Designing a minibinder against a GNAT family N-acetyltransferase

A helical proline, flanked by lysine, arginine and isoleucine side chains, is the landmark of this site on a GNAT family N-acetyltransferase from an Acidobacteriota bacterium. All structures and binding outcomes here are computed, not measured.

Target: MRIRPVIKRDIPQIIKLISDIWAEYDCILDTNIEEKYLLAPDVYFRQQDGEFWIVEEDNKIFATVAIMMLDEKTAELKSLYVHKNFRKQGLGEKLTELAINFARKKGRNKINLWSDTRFTKAHRLYERLGFERFGKRELHDLNNSVEFGFKRKMVV

Starting binder, 65 residues: HEEIEARFQELFALADDPSYSKLVVLYANFIKAIAMGAPEEVFEEIQGTAEAIGARVERKARERQ

That proline is target P12. The binder lays its second helix across it, reaching from target K8 to the loop around target I28 and D30. Each candidate is one change to the current lead, which begins as the starting design.

The first candidate is Y20F. Binder Y20 rests against target K8, R9 and P12 and hydrogen-bonds to the K8 backbone. Predicted engagement of the target intensifies. Phenylalanine gives up that bond but keeps the packing, while binder S21 gains a hydrogen bond to target K8 and binder A35 meets target I28. The ring seems to matter more than the hydroxyl, whose removal may let the helix settle. Y20F becomes the current lead.

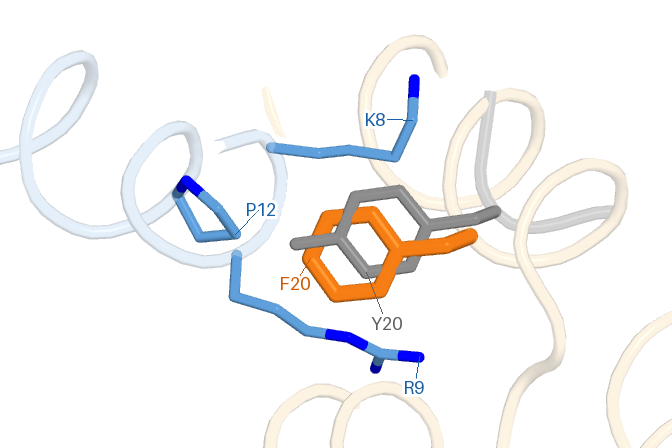
Y20F beside target K8, R9 and P12, with the old side chain gray, the new one orange and target residues blue. Each close-up shows one of several predicted models, with close polar atoms joined by dashes; the description keeps to bonds found in a majority of the models.

Next is M36A, shortening a methionine that leans on target I28. If the binder takes this on, its engagement will likely be preserved at about the same level. Alanine only grazes I28, so the methionine's contact probably contributes little. The current lead keeps M36.

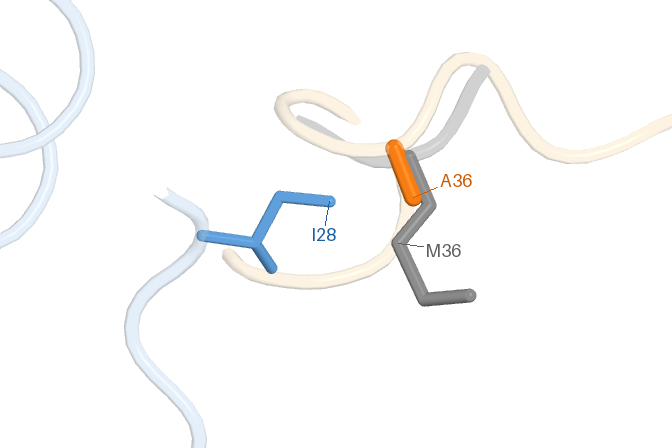
M36A beside target I28.

A52T alters a third-helix alanine with no lasting target contact. It gives a predicted affinity that is severely compromised. Threonine makes no steady contact either, yet the pose shifts, parting binder D17 and S21 from target K8 and binder V24 from target L39. The branched side chain may disturb the binder's own helix packing.

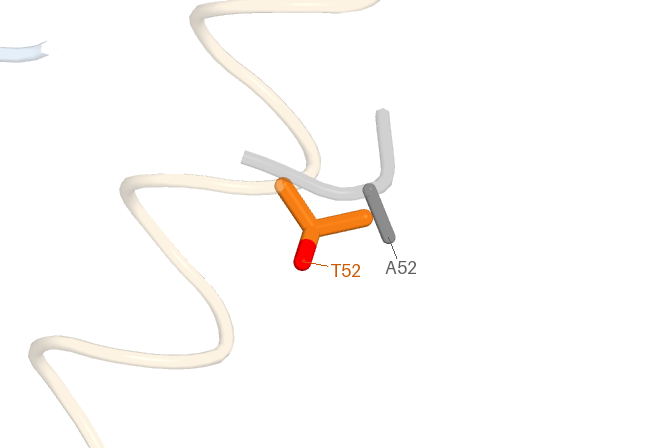
A52T, with the old binder overlaid on the new pose.

S21V replaces the serine that hydrogen-bonds to target K8. I'd call it a heavy loser for predicted binding. The variant cannot be placed on the target with confidence. Valine has no hydroxyl to offer the lysine and is bulkier, and either difference could be responsible.

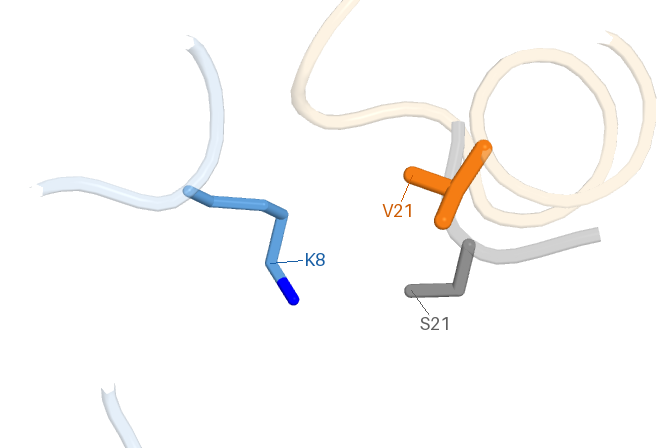
S21V beside target K8.

K32N swaps out the lysine that lies against target D30 and forms a salt bridge with it. In the model, this appears to compromise binding badly. Asparagine hydrogen-bonds to the backbone of target L29 instead, while binder A28 loses target T31 and binder I31 loses target I15. A short, neutral amide is apparently a poor substitute for a long, positive side chain facing an aspartate.

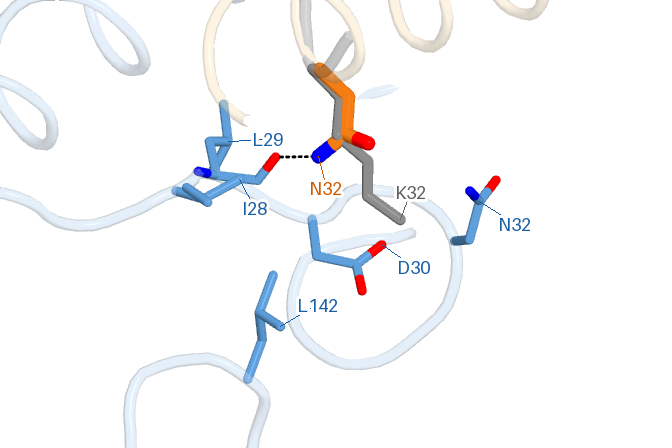
K32N near target I28, L29, D30 and N32.

What is modeled next is A35I, at an alanine touching target I28, and it appears to impair binding severely. No reliable pose emerges. Pairing two isoleucines sounds attractive, but there may be room here only for a methyl group.

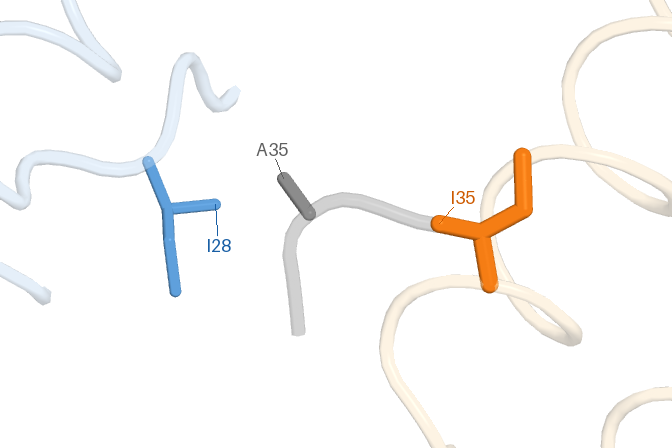
A35I beside target I28.

A28F puts a ring on the binder alanine nestled against target I15 and T31. Predicted engagement wanes sharply. Phenylalanine keeps both neighbors and also reaches target L29 and L39, but binder K32 loses target D30, salt bridge included. The ring probably props the surfaces apart, a reminder that touching more residues need not mean fitting better.

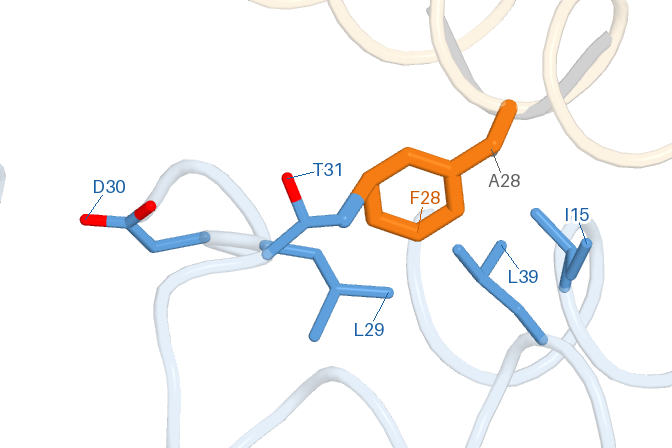
A28F among target I15, L29, D30, T31 and L39.

A28V makes a smaller addition to the same alanine by target I15 and T31. With it, engagement will likely be greatly impaired. Valine still touches both, but binder S21 loses its bond to target K8 and binder I31 comes off target I15. Even modest bulk here seems to unsettle contacts in both directions along the helix.

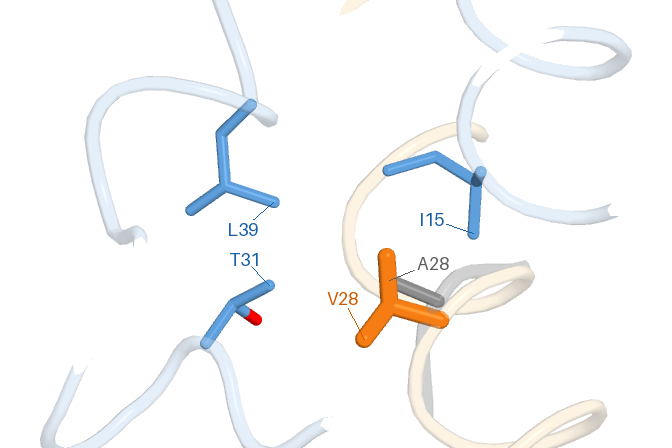
A28V among target I15, T31 and L39.

F20M trades the ring lying on target K8, R9 and P12 for a flexible chain. Introduced into the binder, it gives a far poorer computed affinity. Methionine finds no stable contact, the pose moves, and binder S21 and I31 lose target K8 and I15, respectively. Tyrosine and phenylalanine both hold this patch, which suggests it needs a flat aromatic face, a common partner for proline.

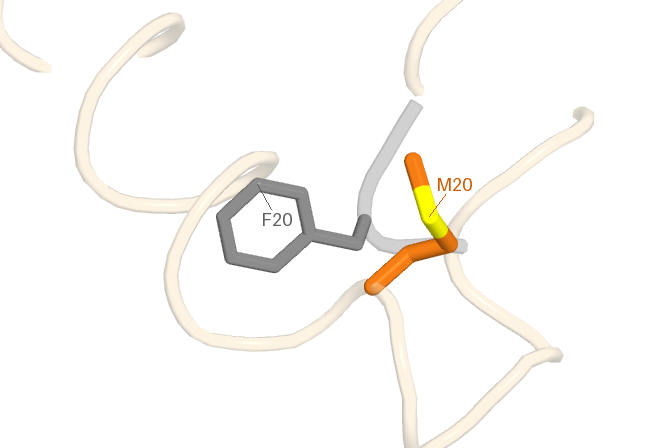
F20M, with the old binder overlaid on the new pose.

I31F enlarges the binder isoleucine that sits on target I15 and K16. I'd call it a loser for predicted binding, though less drastic than F20M. The ring leaves I15 and lies against target K16 and S19. Binder E5 gains a salt bridge to K16 and binder K32 reaches target I28, but these apparently do not repay the lost hydrophobic fit with I15.

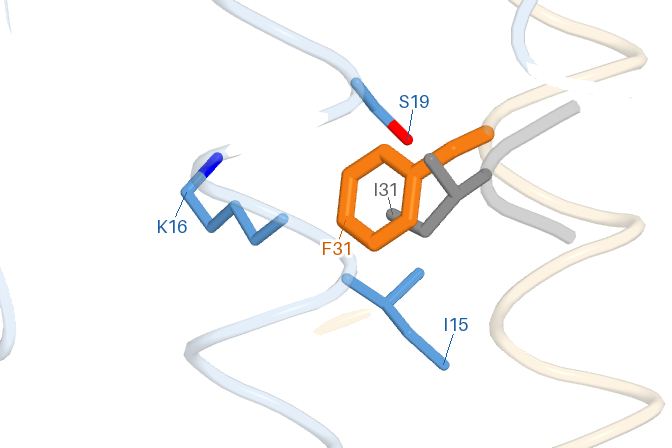
I31F beside target I15, K16 and S19.

D16N removes the charge from a binder loop aspartate that only brushes target R9. By the calculation, it appears to compromise binding greatly. The model finds no convincing placement. So faint a contact hardly explains that, although the aspartate might shape the loop or attract the arginine from a distance.

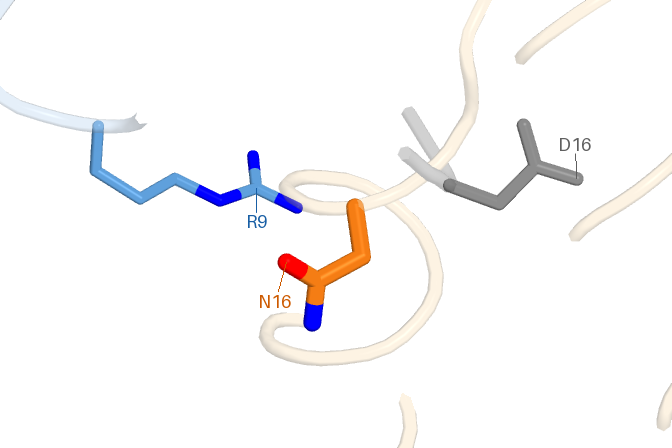
D16N near target R9.

With V25K, the model tests a lysine in place of a valine that just skims target L39, and binding appears heavily impaired. Lysine does pack against L39, but binder S21 loses its bond to target K8 and binder A28 loses target T31. A long, charged side chain beside this leucine may nudge the helix out of position.

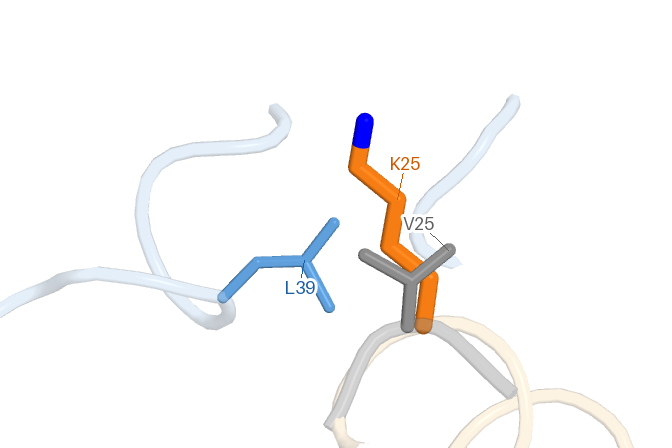
V25K beside target L39.

D16E returns to the aspartate at the fringe of target R9, keeping its charge and adding a methylene. Predicted engagement falls steeply, and the binder again lacks a trustworthy pose. Charge alone is therefore not enough. With asparagine also faring badly, the loop may need both aspartate's short reach and its carboxylate.

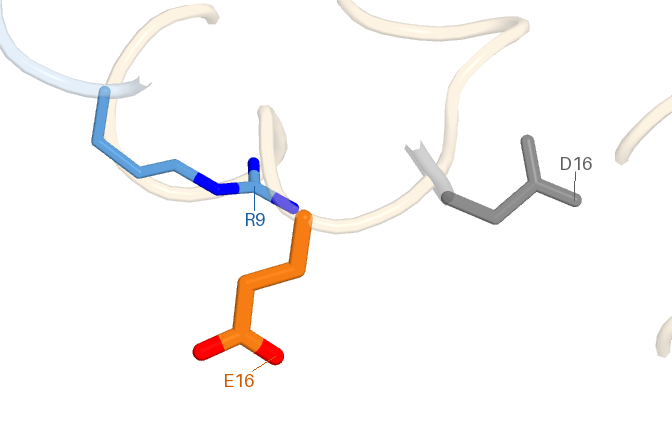
D16E near target R9.

R56E reverses the charge of a third-helix arginine that has no steady hold on the target. If the binder takes it on, engagement will likely be enhanced. Glutamate stays clear of the target too, so contacts don't explain the gain. A more negative binder might suit a site bearing target K8, R9 and K16, but that is a guess. R56E joins Y20F in the current lead.

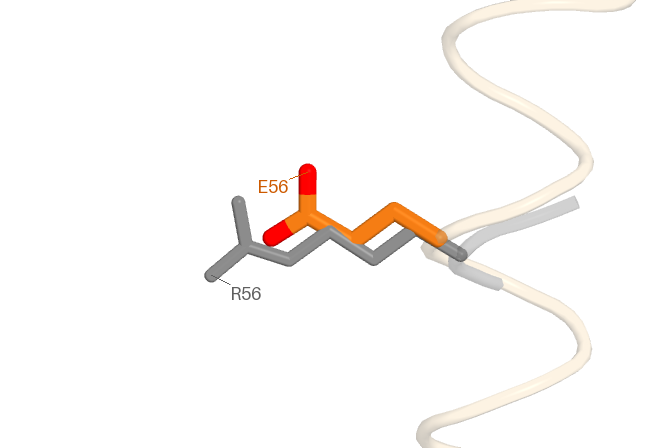
R56E, with no target residue near enough to draw.

A28K brings a long, charged side chain to the alanine against target I15 and T31. The resulting affinity is predicted to be severely compromised. Lysine touches target I15 and L39 but no longer T31. Crowding is the likely cause, as with valine and phenylalanine, perhaps worsened by putting a charge among hydrophobic neighbors.

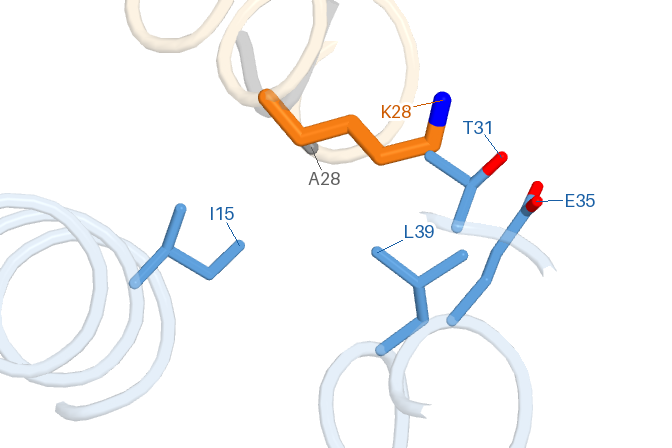
A28K among target I15, T31, E35 and L39.

A28G removes that alanine's methyl group from beside target I15 and T31. I'd call it neutral for predicted binding. Glycine makes only glancing contact with them, and binder N29 gains a hydrogen bond to target N32. Staying small seems more important here than filling space. The current lead keeps alanine.

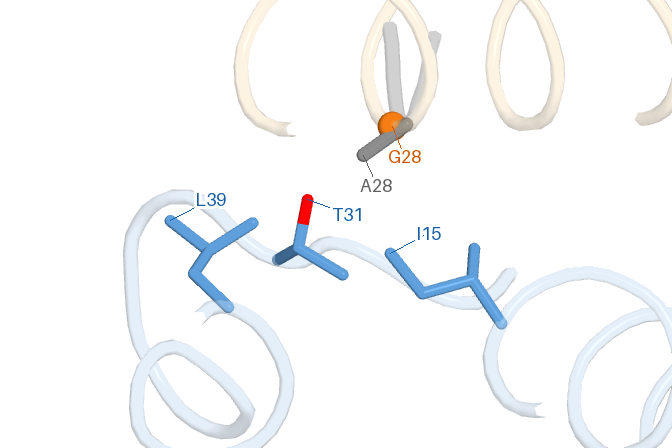
A28G near target I15, T31 and L39.

The best design overall carries Y20F and R56E, with a confidently modeled interface and better predicted binding than the start.

Final binder: HEEIEARFQELFALADDPSFSKLVVLYANFIKAIAMGAPEEVFEEIQGTAEAIGAEVERKARERQ

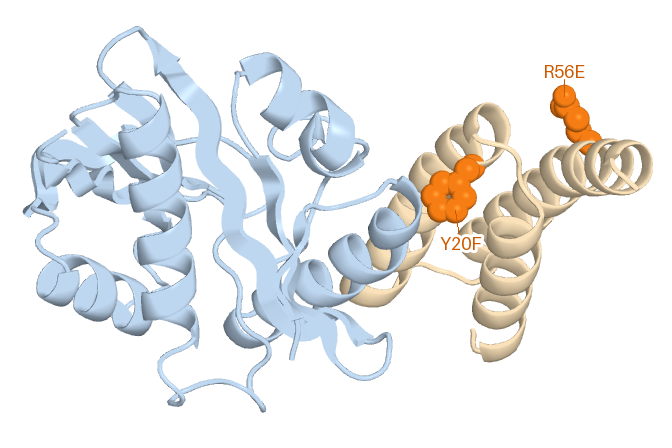
The final complex, with the target pale blue, the binder pale orange and the Y20F and R56E side chains as orange spheres.

For this target, the predictions favor a close-fitting second helix with an aromatic ring at binder position 20, preferably phenylalanine, over target K8, R9 and P12. They favor serine at 21 to hydrogen-bond with target K8, isoleucine at 31 against target I15, and lysine at 32 to pair with target D30. Binder F12, V24 and Y27 also cover target P12, though their alternatives are untested.

Binder position 28 is best kept to alanine or glycine and 35 to alanine, while 36 tolerates trimming. At the margins and beyond, the predictions prefer aspartate at 16, valine over lysine at 25, alanine over threonine at 52, and glutamate over arginine at 56. Above all, they argue against extra bulk on the binding face, where new contacts tend to come at the expense of existing ones.